# Shaping a minibinder for the tRNA-binding domain of methionine–tRNA ligase

A methionine on one of the target's strands marks this site, offering a flexible, greasy side chain on a surface that also carries several lysines and an arginine. The target is the tRNA-binding domain of methionine–tRNA ligase from Methanocorpusculum labreanum, and its partner is an 82-residue minibinder. The structures and all effects on binding come from computation, not from experiment.

Target sequence: DVAKLDLRVGRVVKAERVPKTTKLLRLQVDIGTEVRQIVSGIADVYTPEEMVDKKIIVVVNLKPAKFRGEESNGMLFAAGEEASLLVPLKDVPEGTKVH

Starting binder: EKSPYKDFINPFHGISLFKLIFGKEVKDPNKALKIIAKNQKKVLKILNFYLEQMQDLDPEDPKDEKKIKKIAKKVKKFAKKQ

Modelled complex:
């Protein structure tokens, strides 16, 4: 039995550049039930400081992955050549399911 | 775009992943999202397969570039079977 994609609103509570990389950020993302680490290649468009407190759309039911030794437990979405993050238009609590 | 592997390691471009998974490009993001919603189980399987293949690779590292191109082909093949 194969699960469906689970999309949630998450709030970035901490962000750092992954050492020795040019494009990877490691994000601590509060998804309502827990805080988890997500590694994303957006550092050339977004600074860590800029990411803190941002609410974003995340996939929360992927298998864990590692990038440069950093565990990633999710995936965020961005669009266009400017890597514009997909974010909720209205302010909703972290953990809110996306339909 | 030169290489699909950039879209995989920067998984914020759902439309590029869409083309790799479904074999076609759909420019209207609302239409693409509807297709993803109809195929959620398939998409989850393929994203998990992609992540398994990309473990500890760095698409910015030239040493991994050839491996990532091979992985894109594997993902495309895997997607056709789903």
């Amino acid at each position: 039995d194969v699960a469906k994609l689970d999309l949630r609103v998450g709030r970035v509570v901490k962000a750092e550049r992954v050492p020795k990389t040019t494009k990877l950020l490691r994000l601590q993302v509060d998804i309502g039930t827990e805080v988890r680490q997500i590694v994303s290649g957006i550092a050339d468009v977004y600074t860590p400081e800029e990411m803190v407190d941002k609410k974003i759309i995340v996939v929360v039911n992927l298998k864990p992955a590692k990038f440069r030794g950093e565990e990633s437990n999710g995936m965020l979405f961005a669009a266009g050549e400017e890597a514009s993050l997909l974010v909720p238009l209205k302010d909703v609590p972290e953990g809110t399911k996306v339909h | 775009e030169k290489s699909p592997y950039k879209d995989f390691i920067n998984p914020f471009h759902g439309i590029s992943l869409f083309k790799l998974i479904f074999g076609k490009e759909v420019k209207d993001p609302n239409k693409a999202l509807k297709i993803i919603a109809k195929n959620q189980k398939k998409v989850l399987k393929i994203l998990n397969f992609y992540l398994e293949q990309m473990q500890d690779l760095d698409p910015e590292d030239p040493k991994d570039e050839k491996k990532i191109k091979k992985i894109a082909k594997k993902v495309k093949k895997f997607a056709k079977k789903q």

That methionine is Met75. At the start, the binder's second helix lays Leu47 and Leu51 against it and against target Leu62, and the following loop reaches target Lys66, Arg68, Thr22 and Lys23. Each step mutates the parent, meaning the best binder so far, and is compared with it.

## Step 1: K6L

Lys6, on the binder's strand, has no consistent contact with the target. With leucine there, predicted binding is much stronger, and K6L carries forward.

The pose shifts and Leu6 rests against target Phe77, Ala79 and Leu86. Binder Tyr5 and Asp7 gain backbone hydrogen bonds to target Gly80 and Ala78, respectively. Leucine probably suits this nonpolar patch better than a charged residue, letting the backbones pair.

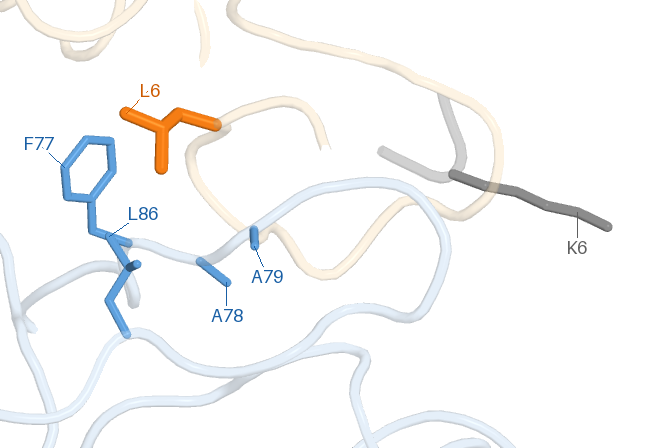
K6L with the old binder laid onto the new pose, showing the old side chain in gray, the new in orange, and target Phe77, Ala78, Ala79 and Leu86 in blue. Only one of the repeated predictions is pictured each time, with dashes for its possible hydrogen bonds; the text goes by what most predictions agree on, which may be fewer bonds.

## Step 2: N48V+E60S

Asn48, in the second helix, touches target Leu62 and hydrogen-bonds to the Lys63 backbone. The binder's loop residue Glu60 lies against target Thr21, Thr22 and Lys23, hydrogen-bonding to the last two. Predicted binding becomes much weaker, so the parent stays.

Val48 keeps only a contact with target Lys63, and Ser60 just grazes the threonines. Lost hydrogen bonds are a likely cause, though the cost cannot be divided between the mutations.

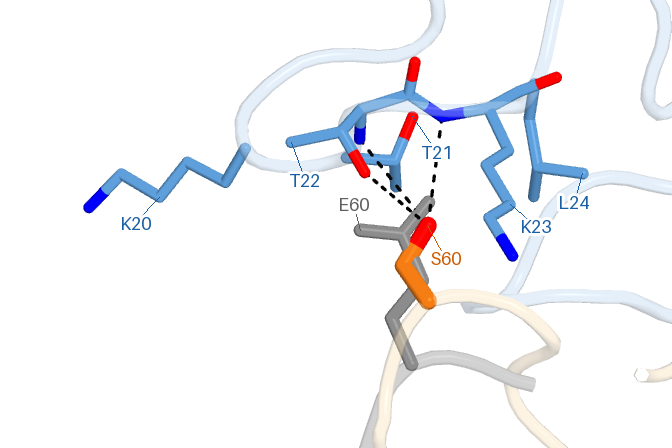
E60S beside the target stretch from Lys20 to Leu24.

## Step 3: F8S+Q55D

On the binder's strand, Phe8 sits against target Leu5, Val59 and Phe77. Gln55, in a binder loop, touches target Ala65 and hydrogen-bonds to the Lys66 backbone. The pair gives weaker predicted binding and is dropped.

Both new residues hardly reach the target, the pose shifts, and binder Leu6 leaves target Phe77. Removing an aromatic ring from a hydrophobic cluster could explain this, but Q55D may contribute.

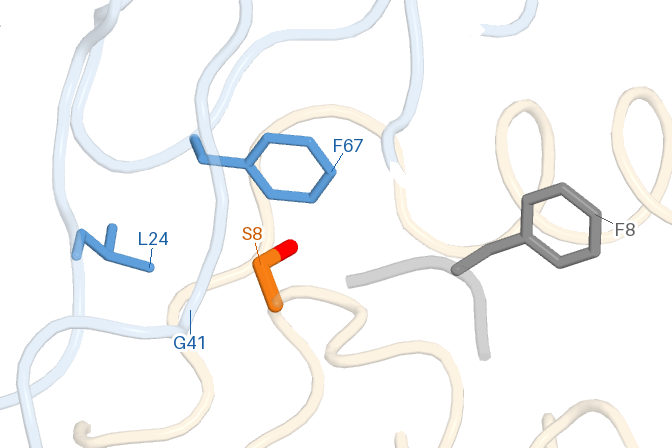
F8S with target Leu24, Gly41 and Phe67, the old binder laid onto the new pose.

## Step 4: Q55W+L57I

Binder Gln55 contacts target Ala65 and Lys66, while Leu57 in the same loop only brushes target Phe67. Predicted binding is about the same, and the parent is retained.

Trp55 keeps both neighbors but lacks the hydrogen bond, while Ile57 gains a backbone hydrogen bond with target Arg68. Gains and losses here and elsewhere may cancel.

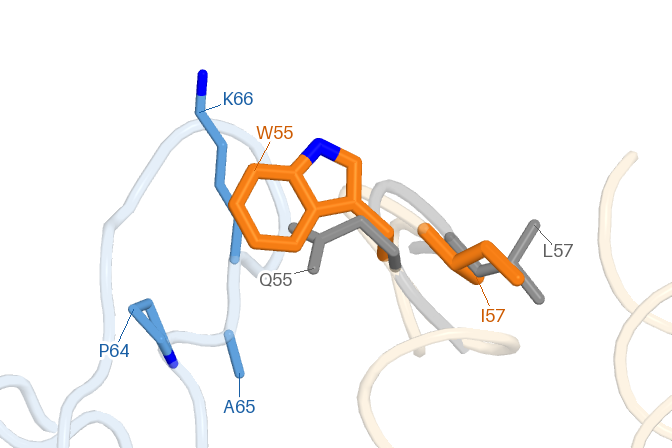
Q55W+L57I with target Pro64, Ala65 and Lys66.

## Step 5: D7K

Asp7, on the binder's strand, pairs its backbone with that of target Ala78. Reversing the charge weakens predicted binding, so aspartate stays.

Lys7 preserves the pairing and even adds a hydrogen bond to the target's Gly80 backbone, so the local contacts do not explain the result. Extra positive charge may be unwelcome on this lysine-bearing surface.

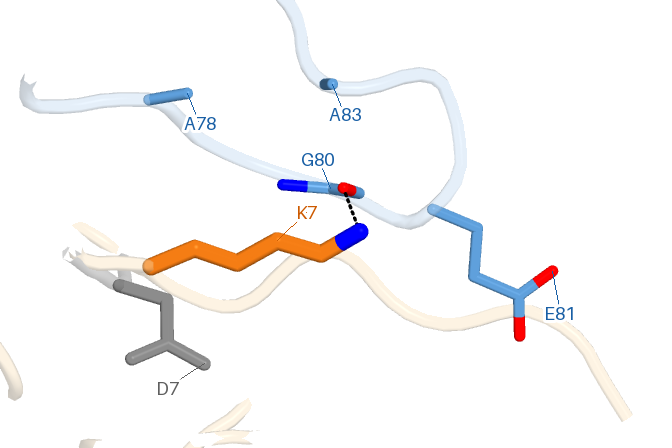
D7K with target Ala78, Gly80, Glu81 and Ala83.

## Step 6: N10L

In the loop after the binder's strand, Asn10 makes only glancing contact with target Gly41 and Met75. The leucine variant is predicted to bind more weakly and is set aside.

Leu10 gains a backbone hydrogen bond with target Gly41, but binder Leu17 and Tyr50 lose touch with target Met75 as binder Phe8 picks it up. This reshuffling around the methionine may cost more than the new bond returns.

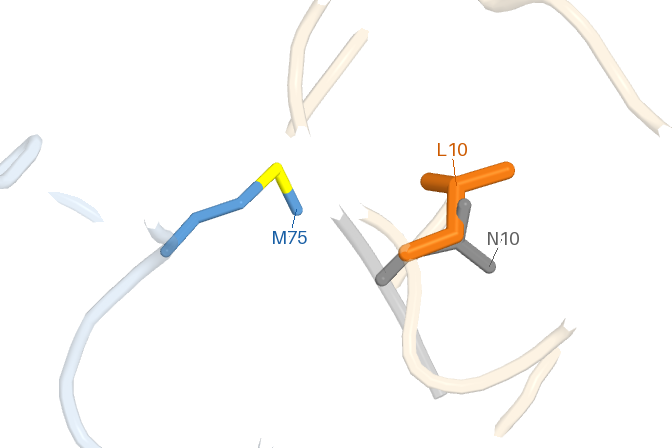
N10L beside target Met75.

## Step 7: L47P

Leu47 extends from the binder's second helix onto target Leu62 and Met75. Predicted binding is far weaker with proline, and the parent stands.

Pro47 scarcely reaches Leu62 and no longer meets Met75. Proline also lacks the backbone NH that a helix needs, so it probably strains the helix as well as removing hydrophobic contact.

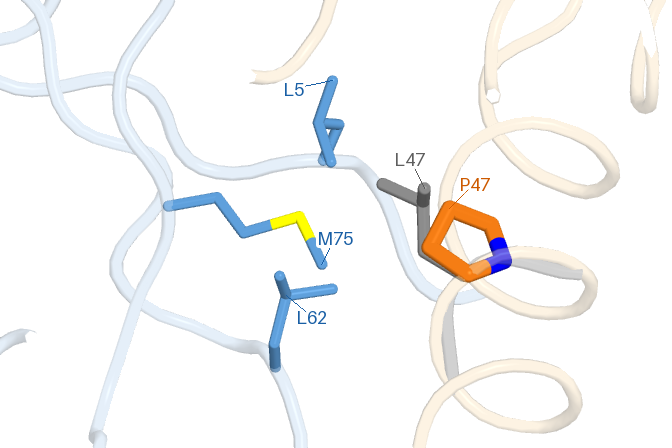
L47P with target Leu5, Leu62 and Met75.

## Step 8: N48Y+Y50F

In the same helix, Asn48 touches target Leu62 and bonds to the Lys63 backbone, while Tyr50 leans on target Met75. Predicted binding is essentially unchanged, and neither mutation is kept.

Tyr48 stays on Leu62 and hydrogen-bonds to the backbone of target Asn61 instead. Phe50 has no lasting contact. Trading one backbone partner for another may be what makes tyrosine tolerable.

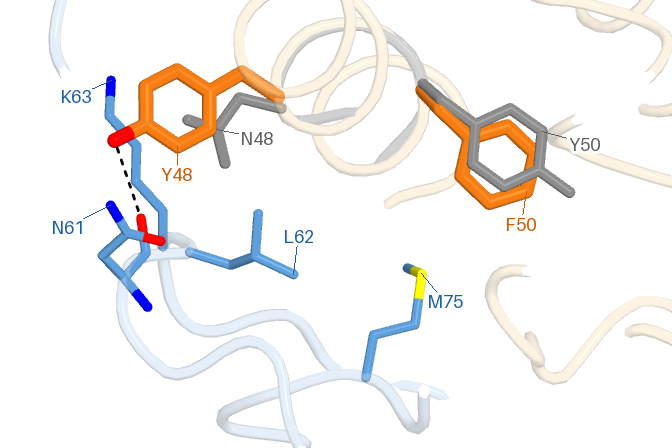
N48Y+Y50F with target Asn61, Leu62, Lys63 and Met75.

## Step 9: E1S

Glu1, at the binder's N-terminus, makes no regular contact with the target. Serine gives stronger predicted binding, and E1S joins K6L in the parent.

Ser1 has no regular contact either, so the contacts offer no explanation for the gain.

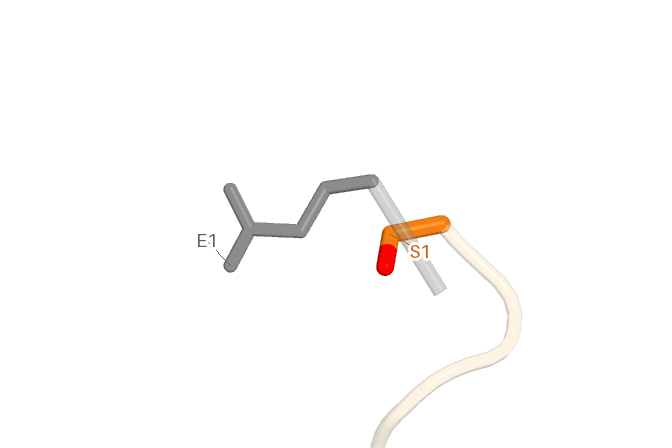
E1S, with no target residue close enough to draw.

## Step 10: H13M+A37R

His13, in a binder loop, touches target Lys23 and hydrogen-bonds to the target's Gly41 backbone. Ala37, in the second helix, has no stable partner on the target. Together the mutations make predicted binding stronger, and both carry forward.

Met13 lies against Gly41, Arg37 hydrogen-bonds to the backbone of target His99, and binder Asn10 settles onto target Met75. Arginine's reach and methionine's nonpolar flexibility could each help, but neither is tested alone.

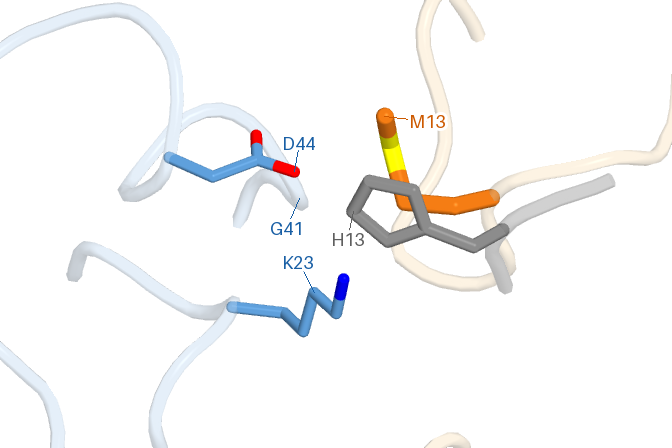
H13M with target Lys23, Gly41 and Asp44.

## Step 11: S3H

Ser3, in the binder's opening loop, only skims target Glu81. Histidine leaves predicted binding about where it was, so the parent keeps serine.

His3 finds no steady partner, suggesting that this side chain contributes little to the interface.

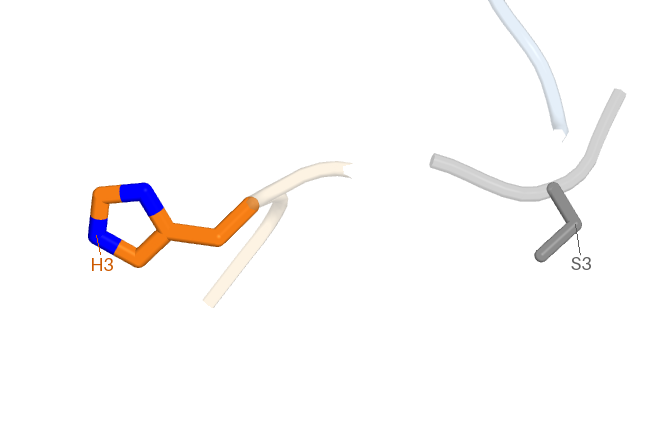
S3H with the old binder laid onto the new pose and no target residue near enough to draw.

## Step 12: Q55R+E60S

Binder Gln55 touches target Ala65 and bonds to the Lys66 backbone, while Glu60 engages target Thr21 through Lys23. Predicted binding is weaker, and both mutations are discarded.

Arg55 makes only faint contact with Lys66. This time Ser60 retains the hydrogen bonds, though it loses glutamate's packing. Both changes make the loop more positive beside target lysines, a plausible shared cause.

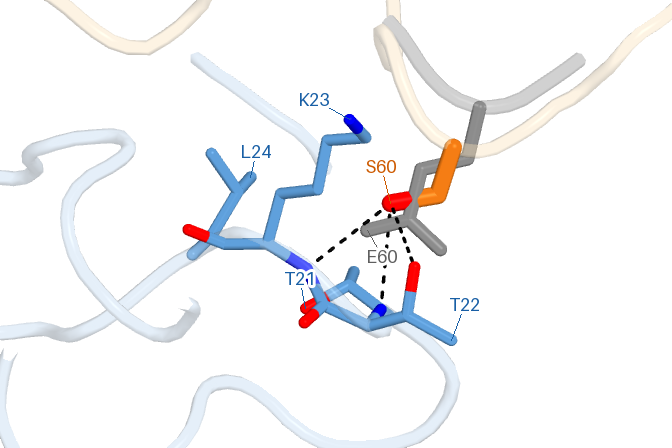
E60S with target Thr21, Thr22, Lys23 and Leu24.

## Step 13: E60Q

Glu60, with its packing and hydrogen bonds along target Thr21 to Lys23, now changes alone. Its neutral counterpart weakens predicted binding and is not kept.

Gln60 reproduces those contacts, although binder Asn10 slips off target Met75. With shape and local bonding so similar, the likely difference is the negative charge, which would complement target Lys23 and nearby basic residues.

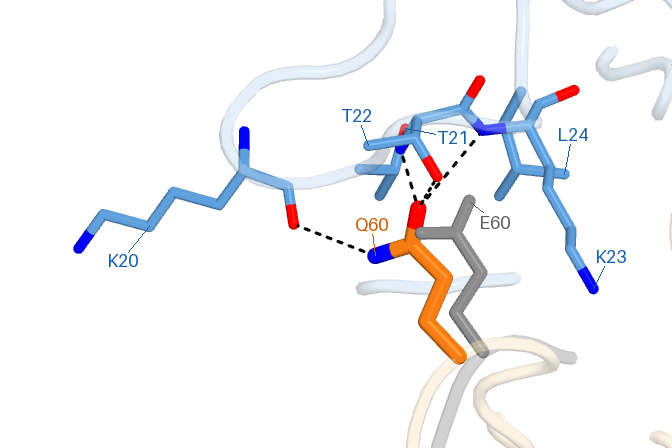
E60Q alongside target residues Lys20 through Leu24.

## Step 14: L44Y+N48S

In the second helix, Leu44 fits against target Ala3, Leu5 and Asn61, and Asn48 holds target Leu62 and Lys63. The result is weaker predicted binding, leaving the parent in place.

Tyr44 touches more of the target and bonds to the Asn61 backbone, but Ser48 loses the Lys63 hydrogen bond and hardly meets Leu62. Serine may be too short, or tyrosine too bulky; this pair cannot tell us which.

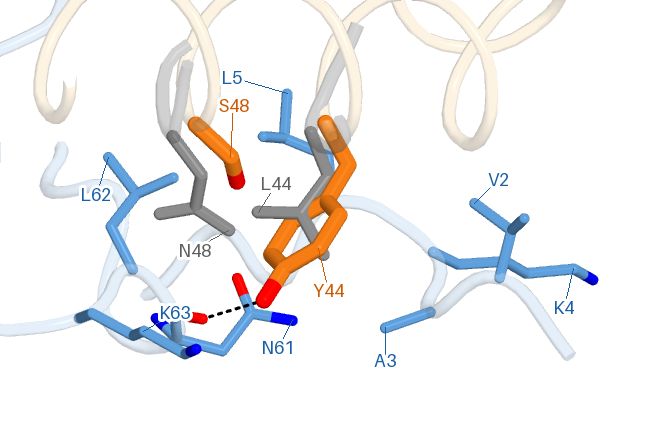
L44Y+N48S with target Val2 through Leu5 and Asn61 through Lys63.

## Step 15: L47Y

In the current parent, helical Leu47 rests on target Leu62. Tyrosine makes predicted binding much weaker, so leucine remains.

Tyr47 still touches Leu62, and the contacts alone do not account for so large a drop. Taken with the proline result, it suggests a space suited to a medium-sized, helix-friendly aliphatic residue.

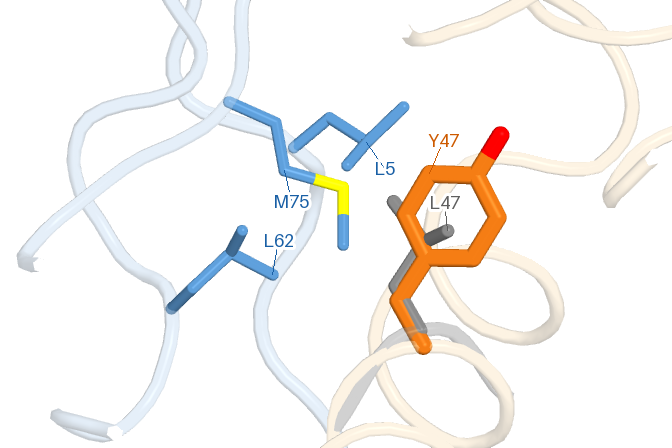
L47Y with target Leu5, Leu62 and Met75.

## Step 16: F12R

Phe12, in the loop after the binder's strand, lies against target Phe67. Predicted binding is far weaker with arginine, and the mutation is dropped.

Arg12 leaves Phe67 and puts its positive charge beside target Lys23. Binder Leu51 also loses Phe67, and binder Asp56 loses its backbone bond to target Lys66. Repulsion and lost aromatic packing probably act together.

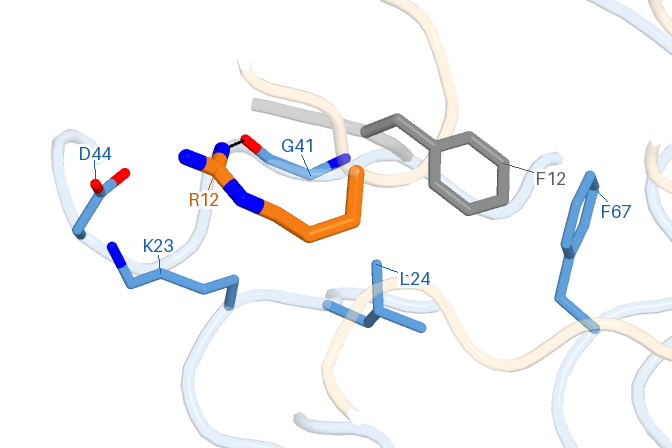
F12R with target Lys23, Leu24, Gly41, Asp44 and Phe67.

## Step 17: E60K

Glu60 ties its binder loop to target Thr21, Thr22 and Lys23. With lysine in its place, predicted binding is weaker, and the parent is unchanged.

Lys60 gives up those contacts and sits near the like-charged target Arg68, while binder Pro59 loses target Leu24. This fits the preference for negative charge inferred from glutamine.

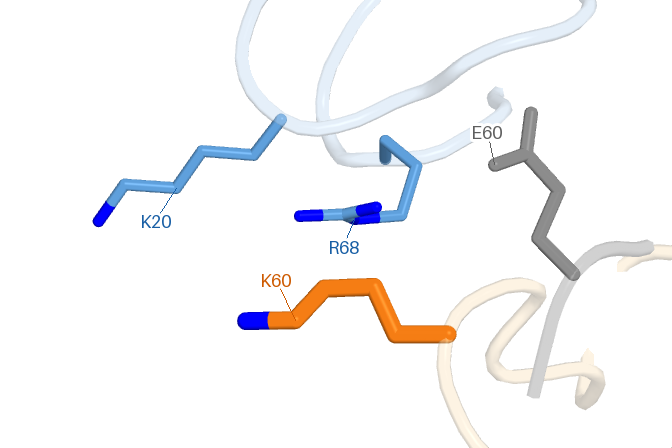
E60K with target Lys20 and Arg68, the old binder laid onto the new pose.

## Step 18: I9F

Just past the binder's strand, Ile9 pairs its backbone with target Leu76 and touches both Leu76 and Ala78. Predicted binding holds roughly level, so isoleucine stays.

Phe9 keeps the backbone bond and spreads over target Ala78, Ala79, Gly80 and Ala83, but no longer packs against Leu76. The backbone pairing may matter more than which hydrophobic side chain accompanies it.

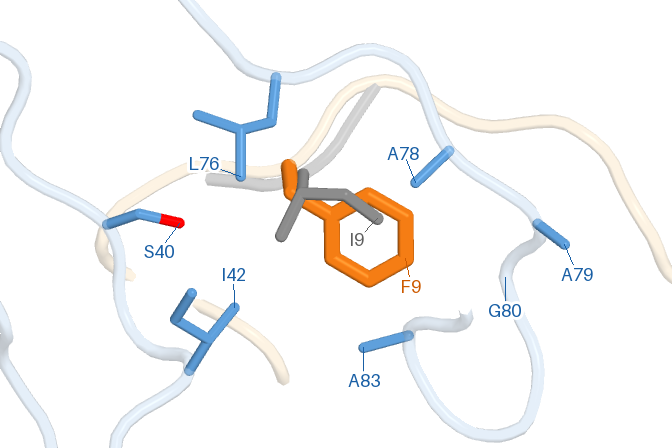
I9F with target residues including Leu76, Ala78, Ala79, Gly80 and Ala83.

## What this target wants from a binder

The best-ranked variant is the one from step 10, E1S+K6L+H13M+A37R. Its predicted binding is much stronger than the starting binder's, and its interface is modelled with confidence.

Final binder: SKSPYLDFINPFMGISLFKLIFGKEVKDPNKALKIIRKNQKKVLKILNFYLEQMQDLDPEDPKDEKKIKKIAKKVKKFAKKQ

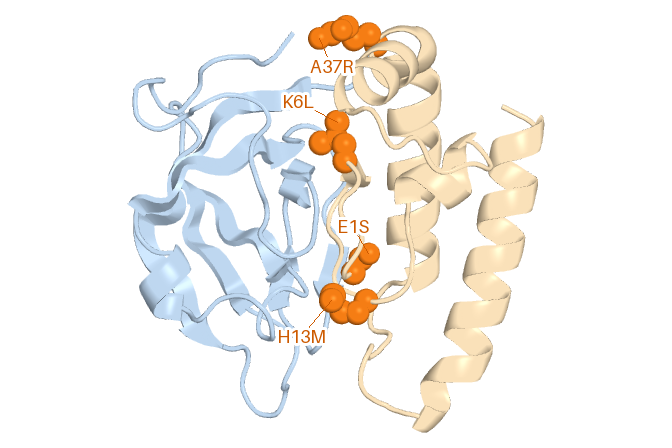
The whole final complex, with the target in pale blue, the binder in pale orange and the side chains that differ from the start as orange spheres.

The predictions favor a binder strand that pairs with the target backbone at Leu76 and Ala78 and covers target Phe77 with nonpolar side chains. Binder Leu6 has the clearest support, and Phe8 probably helps, though it is only changed in a pair. Position 9 accepts isoleucine or phenylalanine. Two other hydrophobic anchors look important: binder Phe12 against target Phe67, and binder Leu47 against target Leu62.

Around these anchors, the predictions favor glutamate at binder position 60 and, less certainly, a side chain at 48 that can hydrogen-bond to the target backbone. Met13 and Arg37 are favored as a pair, and Ser1 for no visible reason.

They disfavor proline or tyrosine at binder position 47, leucine at 10, and positive charge at 7, 12 or 60. Extra contacts alone are a poor guide, since several variants touch more of the target at the mutated position without any gain in predicted binding.